# Tuning a minibinder for a fibronectin type-III protein

The starting design is a 78-residue, three-helix minibinder. Its second and third helices lie across strands and neighboring loops of its target, a fibronectin type-III domain-containing protein from unclassified Candidatus Aminicenantes. All structures and outcomes here are computed, with nothing measured in a lab.

Target sequence: MSMRIVSLLIGLSLAAGASCGRKGPLALPQGQAPMAVERLSAIPKDGTVVLTWENPVKTVSGKPLGPLGEIEIWVFERDAPAAGASVRPAAVEASARLVRRIAVKDAAVSSFVFEPSPAGPNSLTFTVRVLDRKGRASDFSTPAVAEIVRAPARTLASSRRGT

Starting binder: SRLSKEELEERLEDFERRLQYADDESFEEIRDEFREFQEVFEAEAQEFGSKDNYLIDAYVRVQMMVARREAAIAARQQ

Modelled complex:
């Protein structure tokens, strides 16, 4: 997949939102998309990962944002982008999996408890994007990394205690 | 340099109290201080987060207070 195509679409979103000289072409769909989620945090808690993030309140063009539709939570279990790096759609498509689509319950802030699979890796990297009610997607958030501690594999009793 | 869990807890309780009484101007100062604290907390939390649910819950609560206040301010500026 060409990253140049994704970059051009992102660039059009940023530039086209204010253009009206020559009948700004397709600015509306991209300029009206939500801004990216901010301050995604991933903190281990008792064998899970608590994710929190701030929902956008404005569109890419800076206008007030209407009601959001869904939030997509994605995880990289390998080949994750570096902490603090931008997350490109091609990287998500190649190496991440969709964990969940959730509804927006609080316009300002959301949280989600991720339960790691027992056989999965210890280092997990998350990214989130939000969609408005018309299906326009934000950019993926800056990634957040959690390092989890797993019980030793030999003792399935810890996963089945109380049997 | 490194804060103990008790110091992290005290910092979070202080942020929570200050946020409850902040006007918009003082909120911005508190928010900026909290953003710097977040980097320290999240680095430390990778080490203790598996066993200290109270401290993690307090952190998430303050994050949510800051986010909600920031959104409310933004809504008033429309």

Helix 2 runs past the target's Arg39, Ser41 and Pro44, while helix 3 reaches from the target's Lys45 over Thr52 to Val109. A script picks the binder's mutations, and each variant is built on and compared with the running best. Only a superior variant's mutations carry forward.

## 1. What does R35K+A67S+R68E do?

The binder's Arg35 and Arg68 form salt bridges with the target's Glu54 and Asp106, respectively, and Ala67 rests against target Glu54 and Val109. The variant is far inferior by the score. It has no reliable pose, though repulsion between the new glutamate and Asp106 may contribute.

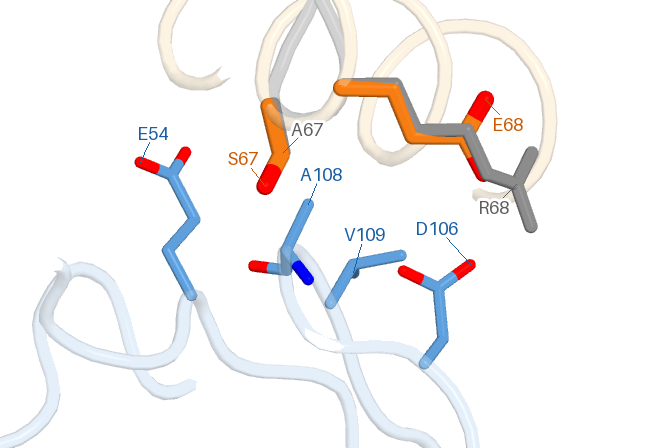
A67S+R68E laid onto the earlier pose, with old side chains gray, new ones orange, and target Glu54, Asp106 and Val109 blue. In every panel, a dashed line is a polar contact in that particular model; some don't hold up in repeat predictions, and the text doesn't count them.

## 2. How does Q46M+Q63W+R68M fare?

Gln46 hydrogen-bonds to the target's backbone at Ala42, Val145 and Glu147, Gln63 bonds to its Thr52, and Arg68 pairs with its Asp106. By the score, the result is far inferior. Its placement is uncertain, but methionine is poorly equipped to replace either polar partner.

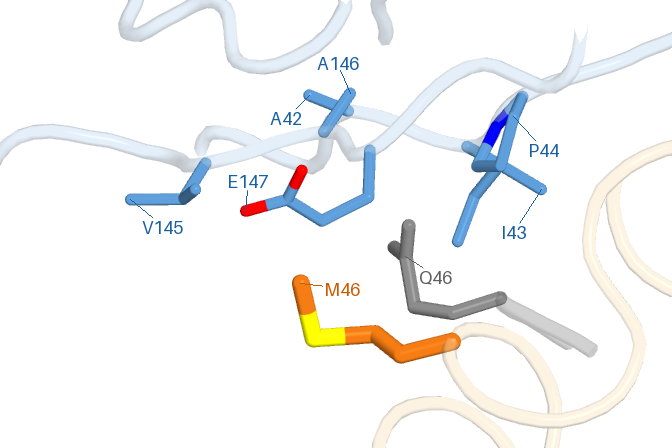
Q46M beside target Ala42, Val145 and Glu147.

## 3. What comes of Y59F+Q63H?

Tyr59 leans on the target's Ile43, and Gln63 bonds to its Thr52. This variant is superior by the score and becomes the running best. Phe59 keeps the Ile43 contact, while His63 both touches and hydrogen-bonds to target Thr52 and Glu54. Binder Asn53 also gains a bond to target Asp46. Histidine's compact ring, with two nitrogens, plausibly suits two polar neighbors, though neither mutation is tested alone.

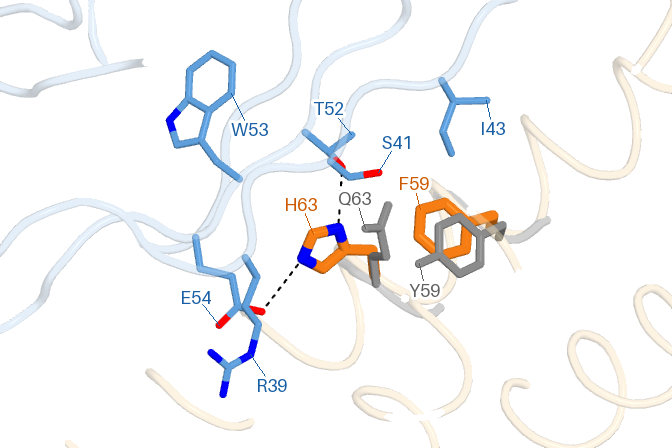
Y59F+Q63H with target Ile43, Thr52 and Glu54.

## 4. What about D57E+M64I?

Asp57 pairs with the target's Lys45, and Met64 touches its Val109. The pair proves inferior by the score. Both contacts survive, but binder Glu42 and Arg68 come off target Ile43 and Val109, respectively. A longer acid or a branched side chain may nudge the helices.

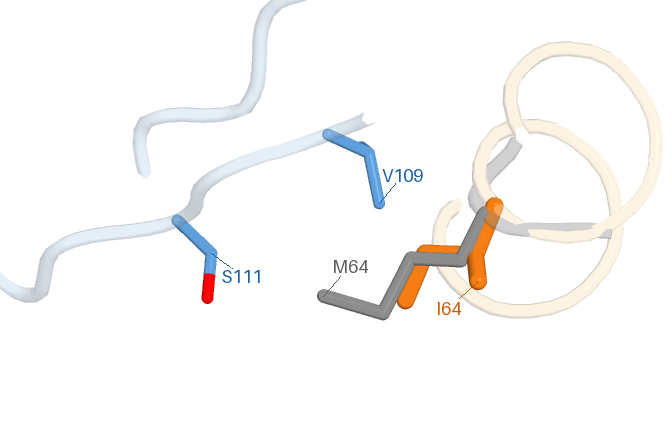
M64I near target Val109 and Ser111.

## 5. Where does K5P+E44N+H63N lead?

Lys5 and Glu44 have no lasting target contact, whereas His63 links the target's Thr52 and Glu54. The outcome is far inferior by the score. No dependable pose emerges, so losing the ring and putting proline in helix 1 both remain suspects.

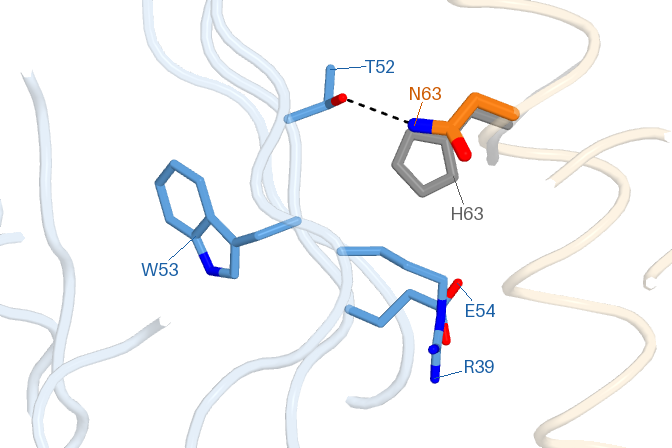
H63N beside target Thr52 and Glu54.

## 6. How does A45V+N53D+H63Y compare?

Ala45 grazes target Ile43 and Pro44, Asn53 contacts target Lys45 and Asp46, and His63 bonds to target Thr52 and Glu54. The score rates this variant inferior. Val45 stays peripheral, and Asp53 loses the Asp46 bond, perhaps through like-charge repulsion. Tyr63 touches more residues but trades both hydrogen bonds for one to the target's Arg39 backbone, possibly a poor exchange.

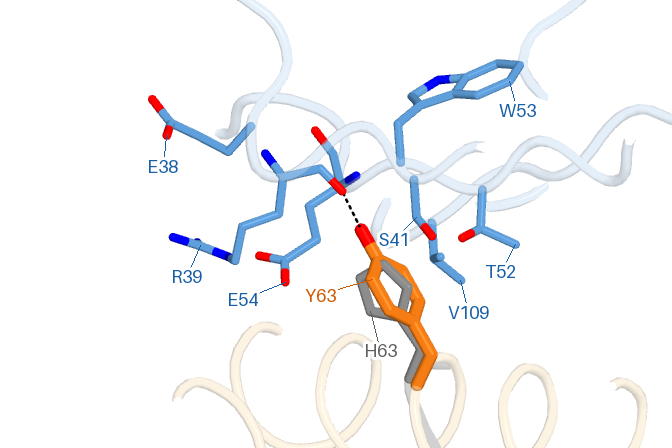
H63Y among target Arg39, Thr52, Trp53 and Glu54.

## 7. What happens with A45V+Q46K?

Ala45 skims the target's Ile43 and Pro44, while Gln46 bonds to its backbone at Ala42 and Glu147. This combination is far inferior by the score. Val45 again adds little, Lys46 only brushes target Val145 and Glu147, and binder Asn53 loses its hydrogen bond. The missing backbone bonds are a likely cost, since an amide both donates and accepts, whereas lysine only donates.

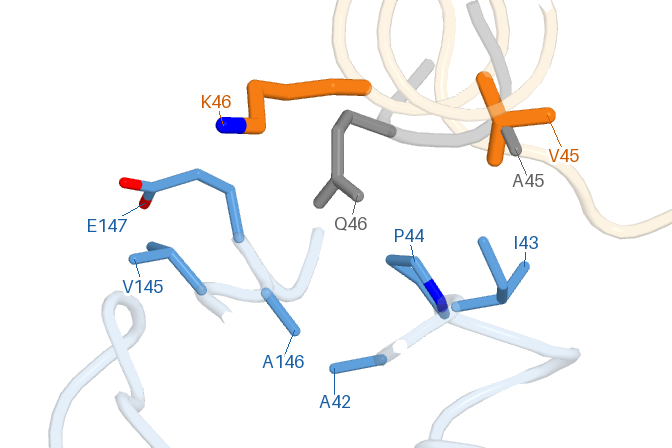
A45V+Q46K near target Ala42, Pro44 and Glu147.

## 8. What does H63Q+M64A change?

His63 spans the target's Thr52 and Glu54, and Met64 lies against its Val109. By the score, the variant is far inferior. Gln63 bonds only to Thr52, Ala64 hardly reaches Val109, and binder Asn53 lets go of target Asp46. Polar and hydrophobic losses probably add up.

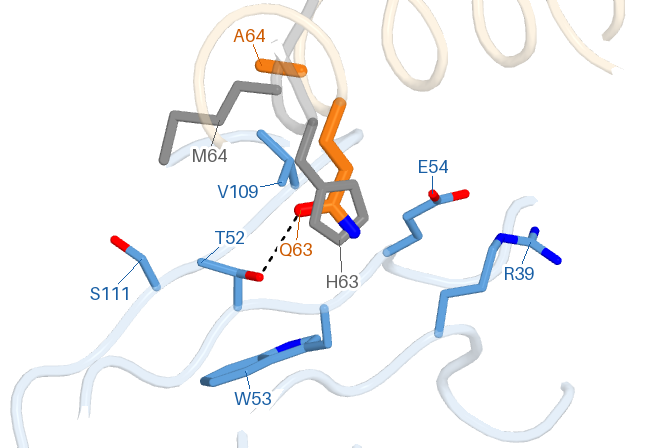
H63Q+M64A with target Thr52, Glu54 and Val109.

## 9. How does E42K+I56L turn out?

Glu42 bonds to the target's Ser41 and touches its Ile43, while Ile56 sits against its Ile43 and Lys45. The result is far inferior by the score. Without a trustworthy pose, contacts cannot say whether reversed charge or altered shape is responsible.

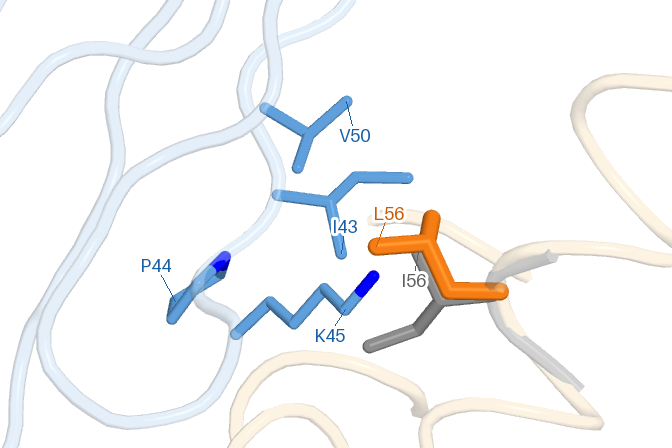
I56L beside target Ile43 and Lys45.

## 10. What follows from R68M+A71H?

Arg68 contacts the target's Asp106 and Val109, and Ala71 touches its Ala108. This variant comes out inferior by the score. Met68 has no stable partner, while His71 bonds to the backbone of target Asn55 and meets target Val57. Contacts shift elsewhere too, with binder Met64 leaving Val109. The gains apparently fail to repay the lost salt bridge and packing.

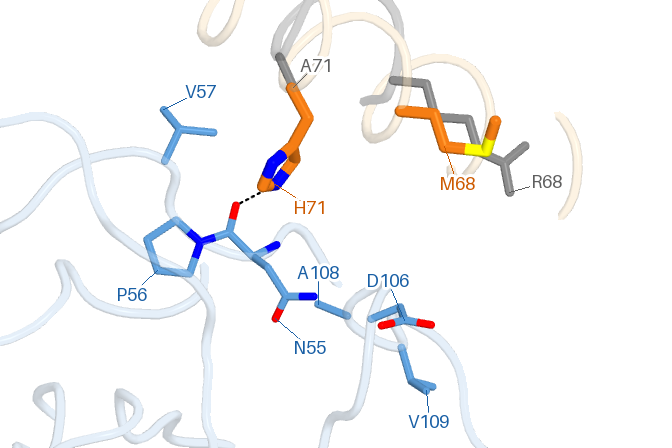
R68M+A71H with target Asn55, Val57 and Asp106.

## 11. What is the effect of D57S+R68Q?

Asp57 and Arg68 form salt bridges with the target's Lys45 and Asp106. Their replacement is far inferior by the score. The binder cannot be placed with confidence, plausibly because neutral side chains remove two well-separated charge anchors from helix 3.

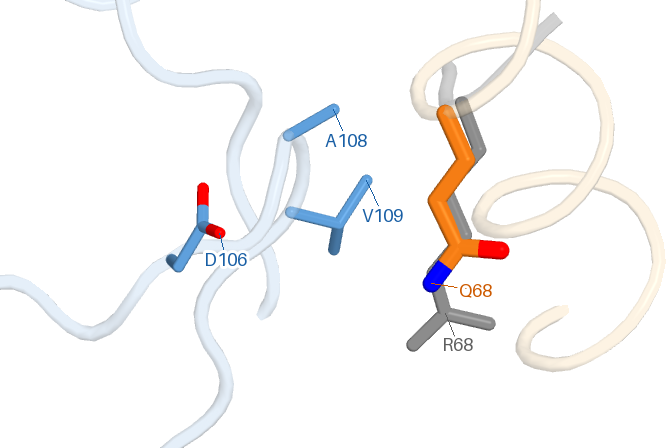
R68Q near target Asp106 and Val109.

## 12. How does D52Q+M65R fare?

Neither Asp52, in a binder loop, nor Met65, in helix 3, touches the target consistently. The variant is superior by the score, and both mutations join the running best. Gln52 and Arg65 make no lasting contact either, so the contacts leave this gain unexplained.

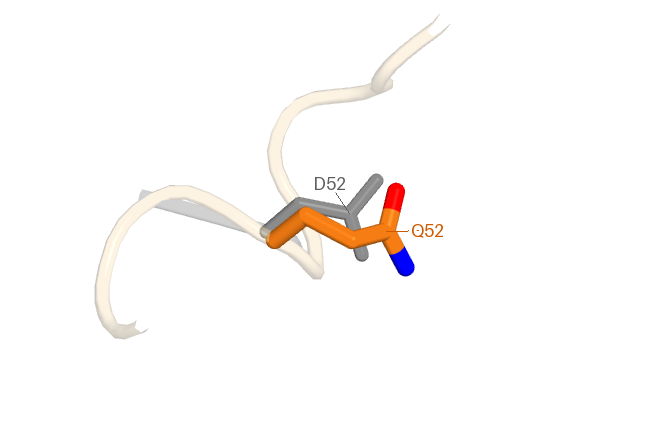
D52Q, with no target residue close enough to draw.

## 13. What about N53Y+H63N?

Asn53 bonds to the target's Asp46, and His63 to its Thr52 and Glu54. The score marks this pair as far inferior. Tyr53 still touches target Lys45 but loses the Asp46 bond, and Asn63 keeps only its Thr52 bond. Asparagine may be too small to span both of histidine's partners.

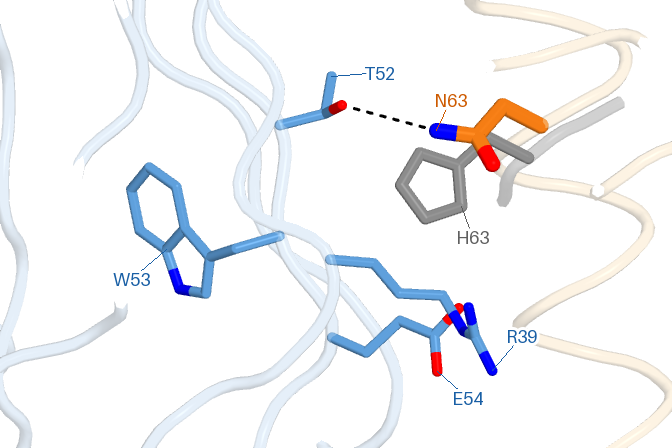
H63N with target Thr52, Trp53 and Glu54.

## 14. What does Q20A+Q38S+E42V do?

Gln20 in helix 1 has no regular target partner, Gln38 grazes target Arg39 and Ser41, and Glu42 bonds to Ser41 while touching target Ile43. Superior by the score, this variant becomes the running best. Ala20 and Ser38 make no sustained contact, and Val42 keeps only Ile43. Valine may suit that hydrophobic neighbor better than an acid does, but the three effects cannot be separated.

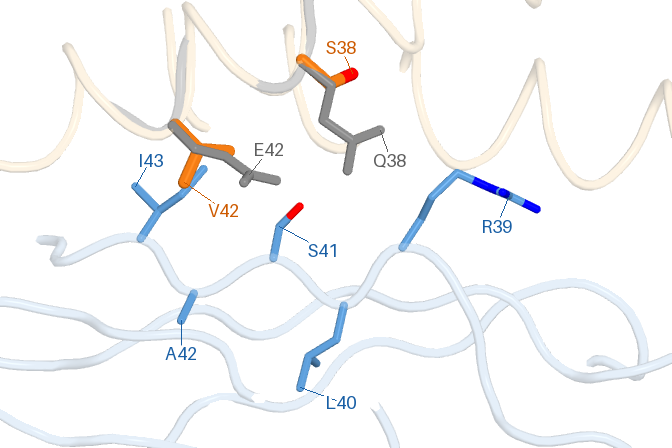
Q38S+E42V near target Arg39, Ser41 and Ile43.

## 15. Where does A45D+A67Q+R68Q lead?

Ala45 brushes the target's Ile43 and Pro44, Ala67 fits against its Glu54 and Val109, and Arg68 pairs with its Asp106. The variant is far inferior by the score. No reliable pose is found, but crowding at position 67 and a missing salt bridge are plausible causes.

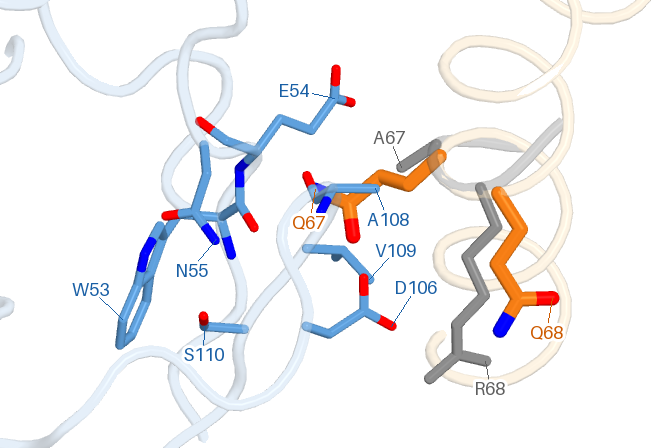
A67Q+R68Q laid onto the earlier pose, beside target Glu54, Asp106 and Val109.

## 16. How does Q46N+R68Q+E70R compare?

Gln46 bonds to the target's backbone, Arg68 pairs with its Asp106, and Glu70 sits near its like-charged Glu54. By the score, this set is inferior. Arg70 gains salt bridges to target Glu38 and Glu54, but the shorter Asn46 loses the backbone bonds, Gln68 disengages, and binder His63 leaves Glu54. The new charge pairs seem insufficient compensation.

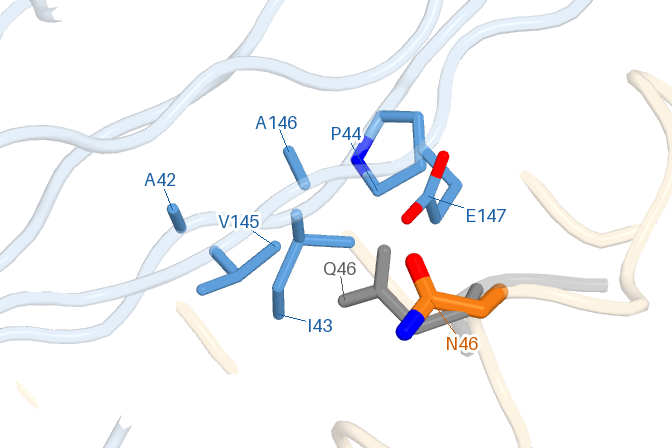
Q46N beside target Ala42, Pro44 and Glu147.

## 17. What comes of N53S+H63N+A67Q?

Asn53 contacts target Lys45 and Asp46, His63 holds target Thr52 and Glu54, and Ala67 meets target Glu54 and Val109. The outcome is far inferior by the score. Ser53 keeps both contacts and Gln67 reaches the target's Asn55 backbone, but Asn63 loses both hydrogen bonds. Binder Val60 and Met64 also lose their packing, suggesting that helix 3 is displaced.

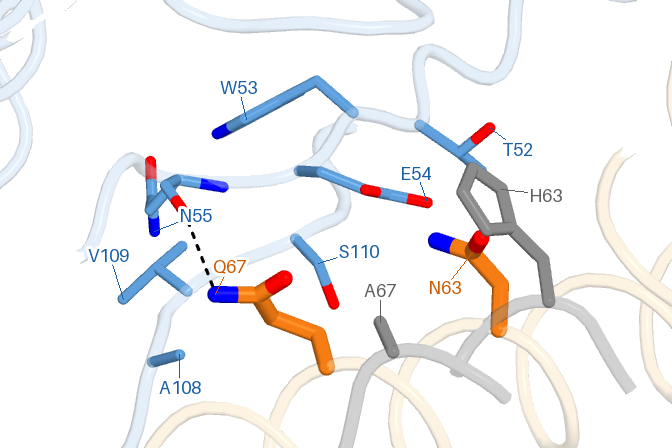
H63N+A67Q with target Thr52, Glu54 and Asn55.

## 18. What happens with R35H+Q46V?

Arg35 pairs with the target's Glu54 beside its like-charged Arg39, and Gln46 bonds to its backbone. The variant proves far inferior by the score. His35 gains a hydrogen bond to Arg39 but loses the salt bridge, while Val46 only skims target Glu147 and Val149. Any relief from repulsion is probably outweighed by the lost polar contacts.

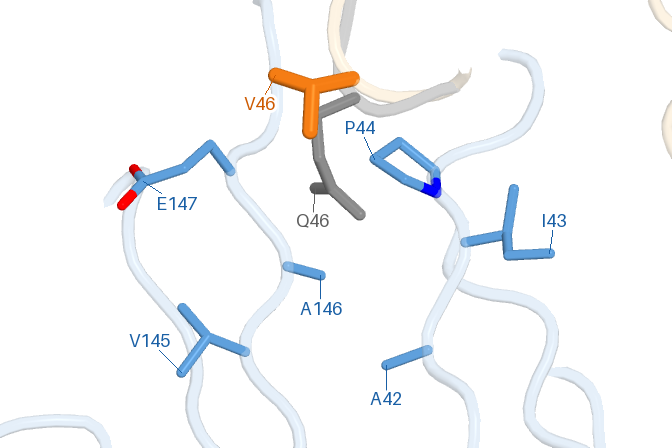
Q46V near target Ala42, Pro44 and Glu147.

## What this target wants from a binder

The overall best is variant 14, which carries Q20A+Q38S+E42V+D52Q+Y59F+Q63H+M65R. It is far superior to the start by the score, and its interface is predicted with confidence.

Final binder: SRLSKEELEERLEDFERRLAYADDESFEEIRDEFREFSEVFVAEAQEFGSKQNYLIDAFVRVHMRVARREAAIAARQQ

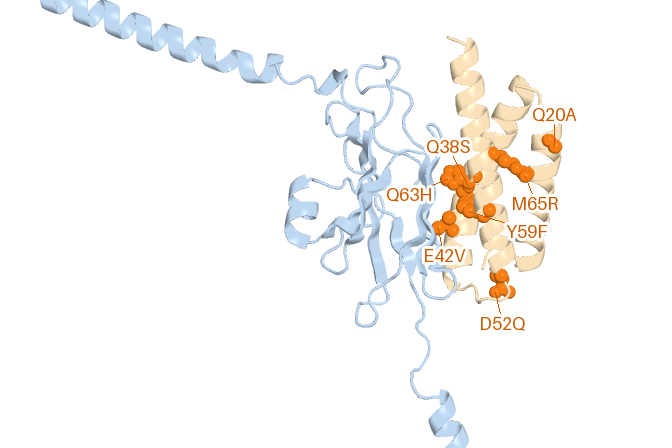
The final complex, with the target pale blue, the binder pale orange, and side chains that differ from the start as orange spheres.

Every variant combines mutations, so lessons about single positions are inferences. The predictions favor three polar anchors on the binder: glutamine at 46 for the target's backbone at Ala42 and Glu147, histidine at 63 for its Thr52 and Glu54, and arginine at 68 for its Asp106. Every variant that replaces one of these is inferior. In support, binder Arg35, Asn53 and Asp57 pair with target Glu54, Asp46 and Lys45, respectively.

Between the anchors, the predictions favor close hydrophobic packing. The binder's Phe41, Val42, Ile56 and Phe59 surround target Ile43, its Val60 covers target Thr52, and its Met64 and small Ala67 meet target Val109. The binder's Gln52 and Arg65 are favored as a pair, despite lacking steady target contacts.

For predicted binding, avoid removing the salt bridges of helix 3, reshaping or shrinking Met64, enlarging Ala67, or giving up an anchor for new contacts at the edge of the site.